A phenylalanine in a loop, between a helix and a strand, marked this site on the UPF0102 protein ID47_10260 from Alphaproteobacteria. Our binder was a nanobody, numbered here sequentially along its chain.

The target: MKWTSYTKGLAAEYLASLFLLFKGYIPQARRYKTPWGEIDLIVKRGKTLVFVEVKKRKYLNCGLEAITAKQRKRIEKAGQVYLGSVNIDFNTVRFDVVIATPKRFYHLKDAWRTV

The starting nanobody: DVQLVESGGGLVQPGGSLRLSCAASESISSTQAMAWYRQGPGEQRELVAVIYLLGVTKYADSVKGRFTISRDNAKNMVYLLMSNLRPEDTAVYYCNRFSDGPWGQGTQVTVSS

Predicted structure:
Amino acid sequence: MKWTSYTKGLAAEYLASLFLLFKGYIPQARRYKTPWGEIDLIVKRGKTLVFVEVKKRKYLNCGLEAITAKQRKRIEKAGQVYLGSVNIDFNTVRFDVVIATPKRFYHLKDAWRTV
Amino acid sequence: DVQLVESGGGLVQPGGSLRLSCAASESISSTQAMAWYRQGPGEQRELVAVIYLLGVTKYADSVKGRFTISRDNAKNMVYLLMSNLRPEDTAVYYCNRFSDGPWGQGTQVTVSS
Repeated sequence: MKWTSYTKGLAAEYLASLFLLFKGYIPQARRYKTPWGEIDLIVKRGKTLVFVEVKKRKYLNCGLEAITAKQRKRIEKAGQVYLGSVNIDFNTVRFDVVIATPKRFYHLKDAWRTV
Repeated sequence: DVQLVESGGGLVQPGGSLRLSCAASESISSTQAMAWYRQGPGEQRELVAVIYLLGVTKYADSVKGRFTISRDNAKNMVYLLMSNLRPEDTAVYYCNRFSDGPWGQGTQVTVSS
């Protein structure tokens, strides 16, 4: 059975969720979508809520490109909606990137900040 | 560690307004939520308002629509604008990093006719 581009993206996001789970990040949402933007994974560890972008790349150096300003804004808009919808039991909010390669996952913590 | 100093309290009539300020001794990360708490006479300290990353705010039901939390990261300041004040808003108000402590001296707000 051939995997479509969409199906392969779902598998990478699911595996990234497991990777983060083994690091203690408890899944809160996956593929959280709004009319203004979307977030691949939302996870929490202790009092830190993390919005995660999953990038699937053949090699790590292909995955090191910066997240575009447009994509950051879409993630931030979806993050605002999510924060408005949940109970307050965390005191830190962070944006991370997970790069999925065939060999391993790379976790880039605190990949960008809003000013 | 970061020290937080509250100011702007005072005596005000019911229906009045005050703006409280919280000055931080050093820069606080934008990822760190900031909060205002209050403690009335003989009462437990209660959460009043929180401001998160992206400017998302949450409020205690008793103050929704009357109080506004904001922050100015460039000035290391957090504010609480209080409008339509009521006698039950009388308390010492504290600013904190949405944690259990340490607490500053706070600023007294007294709403009395």

Every structure was computed, and every verdict on binding came from prediction rather than measurement. The starting design, our first reference, had no reliable placement on the target.

## Positions 31 and 53

Once Thr31Asn and Leu53Ile were made, the predicted interaction was greatly strengthened. A defined complex appeared. In CDR1, Asn31 paired backbones with target Val93, rested against it and Arg113, and hydrogen-bonded to Asp110. In CDR2, Ile53 lay against target Val93 and Phe95. Both changes stayed, with the credit undivided.

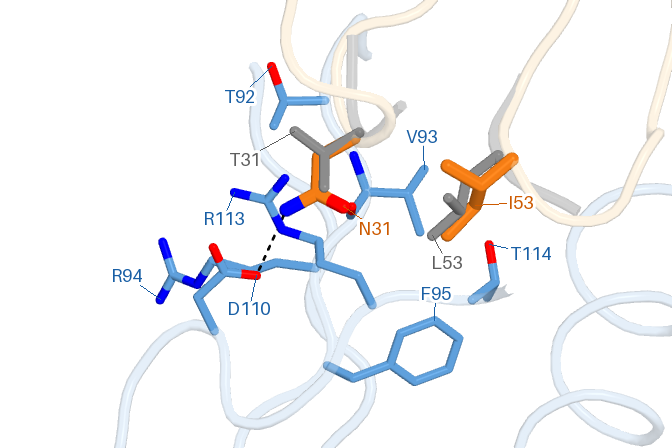
Thr31Asn and Leu53Ile near target Val93, Phe95 and Arg113, with old side chains gray, new ones orange and target residues blue. Each close-up shows one of several predicted models, with close polar atoms joined by dashes; the text follows the consensus of the predictions, so the two can differ.

## Position 30

The Ser30Asn variant was about level with the reference in predicted binding. Serine had grazed target Arg113, whereas asparagine hydrogen-bonded to Thr114. The new bonding brought no evident gain, so serine remained.

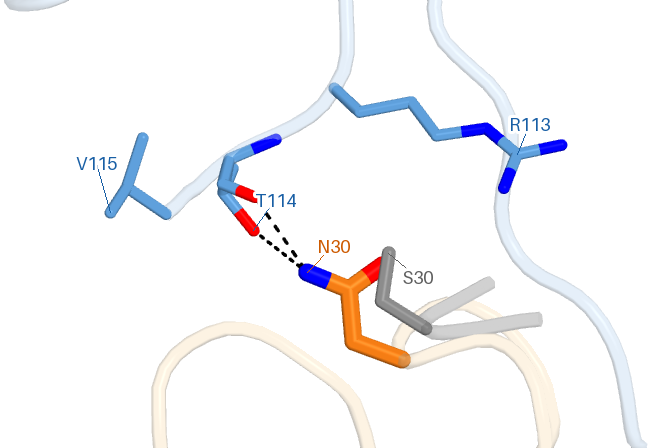
Ser30Asn beside target Arg113 and Thr114.

## Position 52

When Tyr52Ala was introduced, the modelled complex was far weaker, with no dependable placement. Tyrosine had covered target Ile88, Phe90 and Val93 and hydrogen-bonded to the Phe90 backbone. A methyl group presumably could replace neither role.

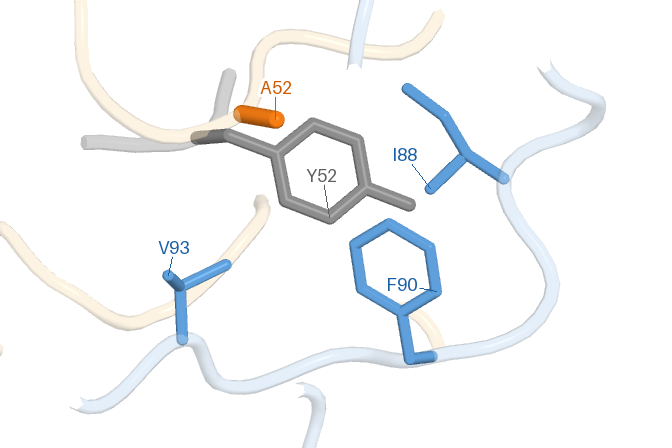
Tyr52Ala with target Ile88, Phe90 and Val93.

## Positions 54 and 98

Once Leu54Gly and Phe98Leu were made, the predicted interaction was severely undermined and the docking became uncertain. Leu54 had leaned on the target helix at Glu76, Gly79 and Gln80, and Phe98, in CDR3, on target Ile88, Phe90 and Asn91. Either loss of bulk could have mattered.

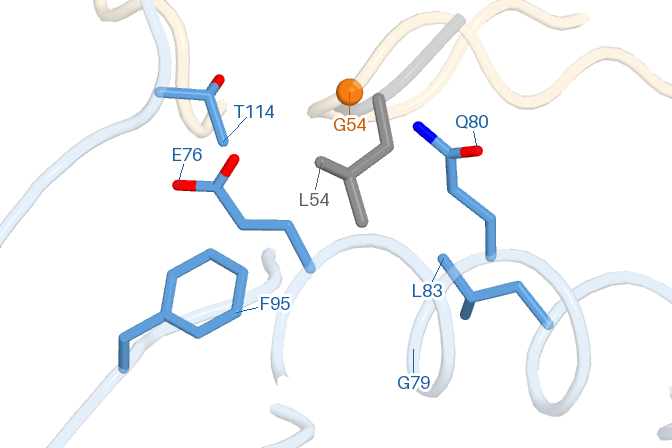
Leu54Gly by target Glu76, Gly79 and Gln80.

## Positions 30 and 97

The Ser30Asn and Arg97Gln variant was a stronger predicted binder and became the reference. Asn30 again hydrogen-bonded to target Thr114, while Gln97, like the arginine, only brushed target Asn91. Since Ser30Asn alone had been neutral, Arg97Gln or the combination probably helped, though the contacts did not show how.

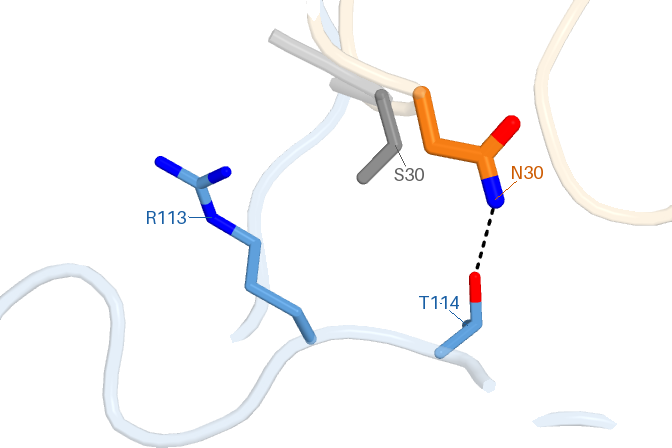
Ser30Asn near target Arg113 and Thr114.

## Positions 52 and 98

When Tyr52Leu and Phe98Trp were introduced, the computed complex was weaker. Leu52 touched target Leu83 and Ile88 but lost tyrosine's packing and hydrogen bond at Phe90. Trp98, though larger than phenylalanine, retained only target Asn91. Both positions had let go of Phe90, a plausible cost.

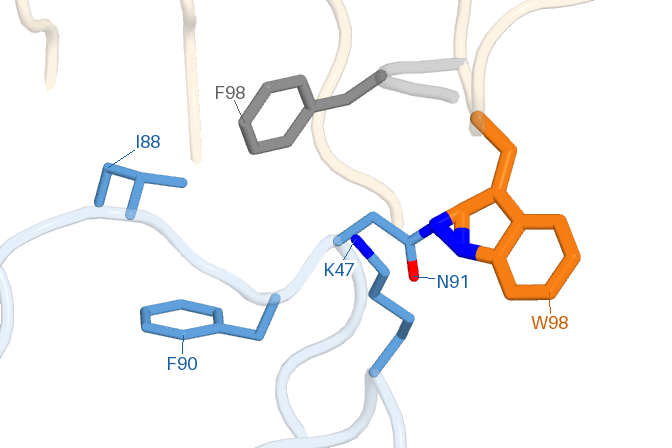
Phe98Trp with target Ile88, Phe90 and Asn91.

## Positions 31 and 56

Once Asn31Glu and Val56Asp were made, the predicted interaction was badly undermined, leaving no trustworthy arrangement. Asn31 had bonded to the target's Val93 backbone, and Val56 had nestled against target Gln80 and Leu83. Burying a carboxylate is costly, and either site may have resisted one.

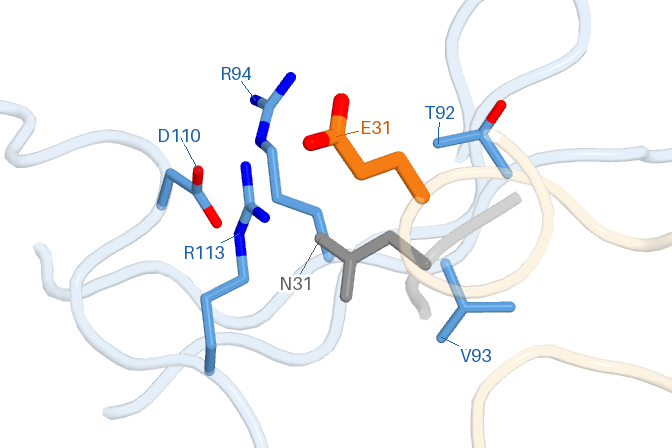
Asn31Glu laid onto the earlier design's pose, near target Val93 and Arg113.

## Position 53

The Ile53Tyr variant was a stronger predicted binder than the reference, and replaced it. Tyrosine kept isoleucine's contacts with target Val93 and Thr114, reached Phe95 and hydrogen-bonded to the Thr114 backbone. A ring with a polar tip seemed to suit this hydrophobic patch edged by backbone. Nearby, binder Leu54 gained target Leu83 and Phe95, Asn30 switched from target Thr114 to Arg113, and Tyr52 lost its hydrogen bond.

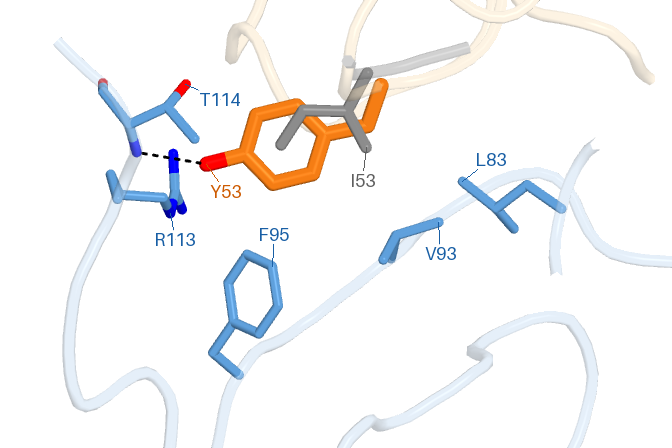
Ile53Tyr among target Val93, Phe95 and Thr114.

## Positions 52 and 53

When Tyr52Leu and Tyr53Gly were introduced, the modelled complex was far weaker, and the nanobody sat differently. Leu52 met target Leu83 instead of Phe90, and Gly53 traded tyrosine's contacts for a backbone hydrogen bond to target Gln80. The rings had probably helped fix the orientation.

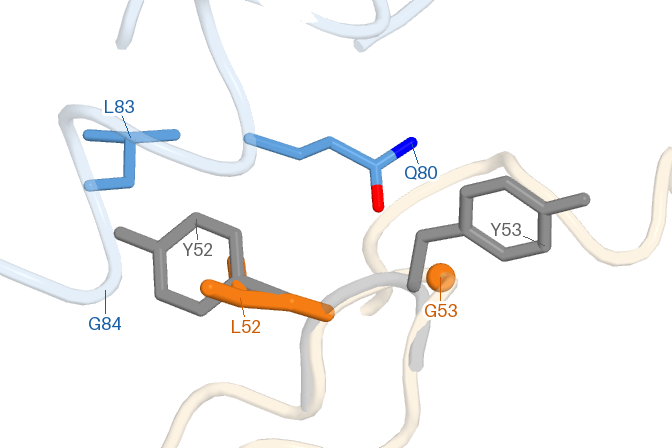
Tyr53Gly and Tyr52Leu near target Gln80 and Leu83, with the old binder laid onto the new pose.

## Positions 53 and 54

Once Tyr53His and Leu54Thr were made, the predicted interaction was sharply undermined, and no convincing complex emerged. Tyr53 and Leu54 had together covered the surface from the target helix to Val93 and Phe95. Smaller, more polar replacements likely covered it poorly.

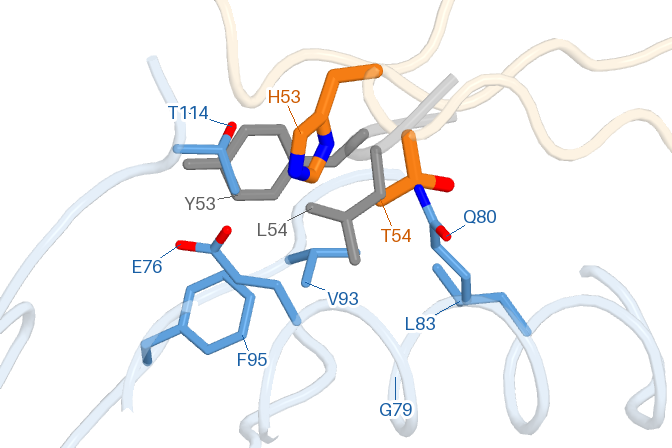
Leu54Thr and Tyr53His facing target Gln80, Val93 and Phe95.

## Positions 53 and 97

The Tyr53Phe and Gln97Asp variant was a much weaker predicted binder, without a settled position. Phenylalanine lacked the hydroxyl that could bond to target Thr114, while aspartate put a charge where glutamine had skimmed target Asn91. We could not separate the effects.

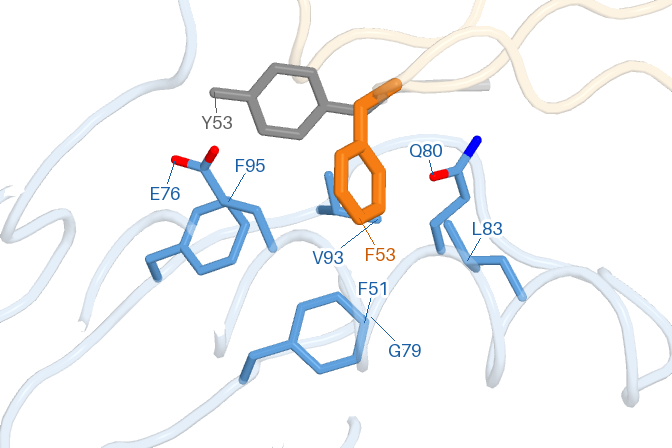
Tyr53Phe near target Leu83, Val93 and Phe95.

## Positions 97 and 99

When Gln97Leu and Ser99Gln were introduced, the computed complex was weaker. Leu97 lost a faint touch on target Asn91, and Gln99, replacing an unengaged serine, made a backbone hydrogen bond to target Lys47. Despite new contacts with target Ile88, binder Leu54 left Leu83 and Phe98 left Phe90, which perhaps cost more.

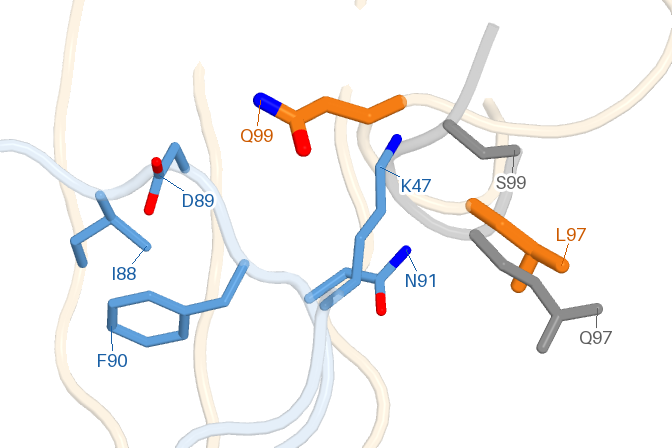
Ser99Gln and Gln97Leu by target Lys47 and Asn91.

## Position 99

Once Ser99Asn was made, the predicted interaction was greatly undermined. Serine had no lasting contact, and asparagine merely grazed target Lys47 and Asn91. Binder Leu54 again lost target Leu83, but the contacts hardly explained so large a drop.

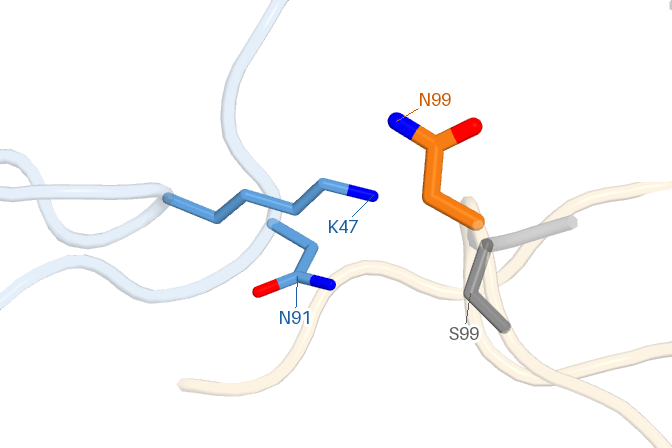
Ser99Asn beside target Lys47 and Asn91.

## Positions 30 and 53

The Asn30Ser and Tyr53Ser variant was a weaker predicted binder than the reference. Ser30 bonded to the target's Thr114 backbone instead of Arg113. Ser53 scarcely reached target Val93 and Thr114 and missed Phe95, suggesting that a hydroxyl without the ring was too short.

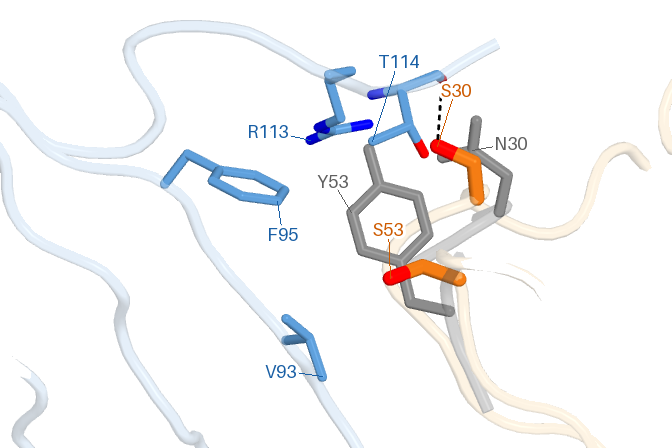
Tyr53Ser and Asn30Ser with target Val93, Phe95, Arg113 and Thr114.

## Positions 31 and 53

When Asn31Arg and Tyr53Thr were introduced, the modelled complex was weaker. Arg31 kept the backbone pairing with target Val93 and formed a salt bridge to Asp110, but brought its charge close to target Arg94 and Arg113. Thr53 held only target Val93. Repulsion, lost packing or both may have outweighed the bridge.

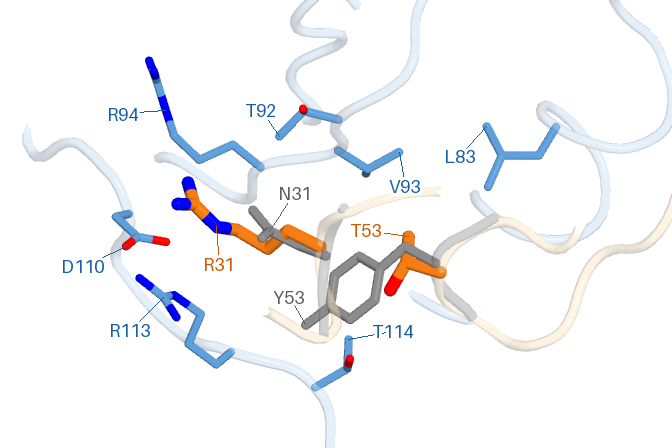
Asn31Arg and Tyr53Thr near target Val93, Arg94, Asp110 and Arg113.

## Position 31

Once Asn31Ile was made, the predicted interaction was heavily undermined, and the nanobody could not be placed reliably. Beyond backbone pairing, asparagine had offered its amide to the target's Val93 backbone. Branched, nonpolar isoleucine could not, and may also have crowded the pairing.

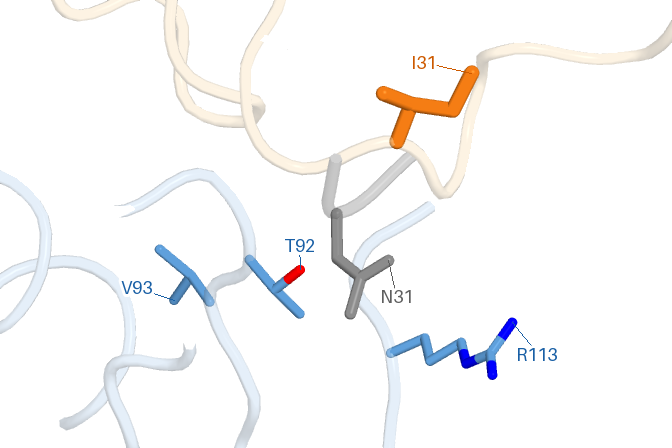
Asn31Ile against target Thr92, Val93 and Arg113.

## Position 30

The Asn30Ala variant was a weaker predicted binder. Asparagine's hydrogen bond to target Arg113 disappeared, and alanine found no lasting partner. With serine and asparagine earlier level, this suggested a preference for a small polar side chain.

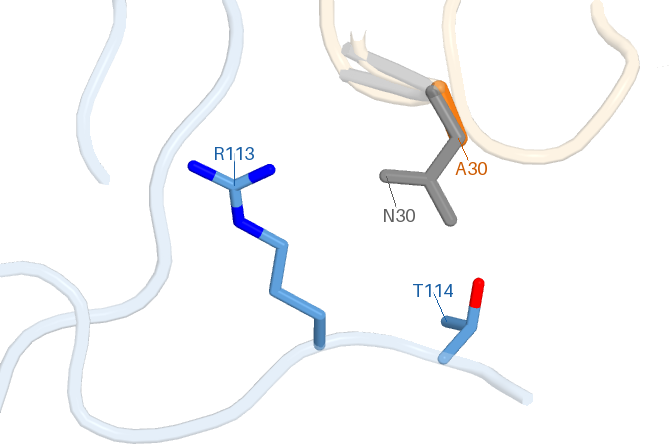
Asn30Ala near target Arg113 and Thr114.

## Position 98

When Phe98Lys was introduced, the predicted complex was tighter, and we kept the change. Phenylalanine had rested on target Phe90 and Asn91. Lysine preserved the backbone bond to Asn91, formed a salt bridge with target Asp89 and hydrogen-bonded to the Phe90 backbone. Its flexible, charged side chain apparently suited this loop better, even though binder Gln32 lost its bonds to target Asn91 and Thr92.

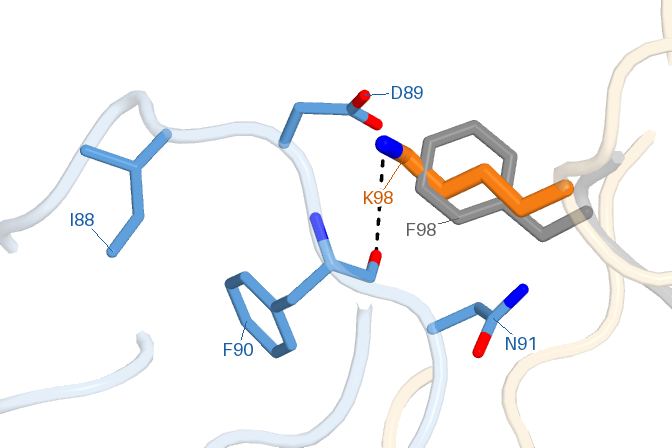
Phe98Lys with target Asp89, Phe90 and Asn91.

## What the target wanted

That last variant was the best overall, carrying Ser30Asn, Thr31Asn, Leu53Tyr, Arg97Gln and Phe98Lys. It had a confidently modelled interface and far stronger predicted binding than the start.

The final nanobody: DVQLVESGGGLVQPGGSLRLSCAASESISNNQAMAWYRQGPGEQRELVAVIYYLGVTKYADSVKGRFTISRDNAKNMVYLLMSNLRPEDTAVYYCNQKSDGPWGQGTQVTVSS

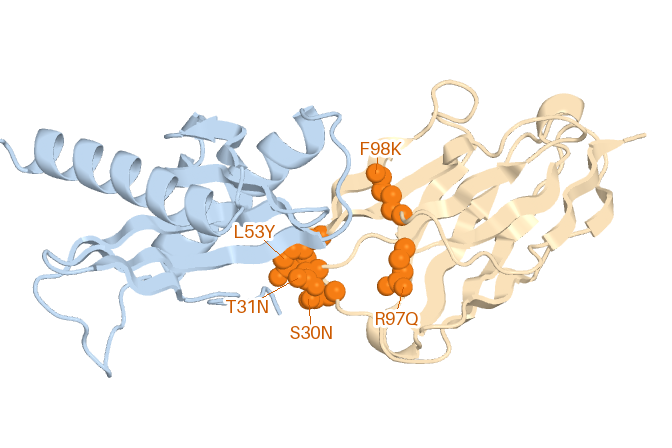
The whole final complex, with the target pale blue, the binder pale orange and side chains that differ from the start as orange spheres.

The predictions favored a polar CDR1, with Asn30 bonding to target Arg113 and Thr114, and Asn31 and Ala33 pairing backbones with target Val93 and Asn91. In CDR2 they favored hydrophobic bulk: Tyr52 on target Phe90, Tyr53 spanning target Val93, Phe95 and the Thr114 backbone, and Leu54 and Val56 against the helix, with Lys58 bonding to backbone at its end. In CDR3 they favored Lys98 facing target Asp89, flanked by Gln97 and Ser99.

They disfavored alanine at binder positions 30 and 52, isoleucine at 31 and asparagine at 99. On the less certain evidence of paired changes, they also argued against shrinking 53 or 54, and against charge at 31 or 56.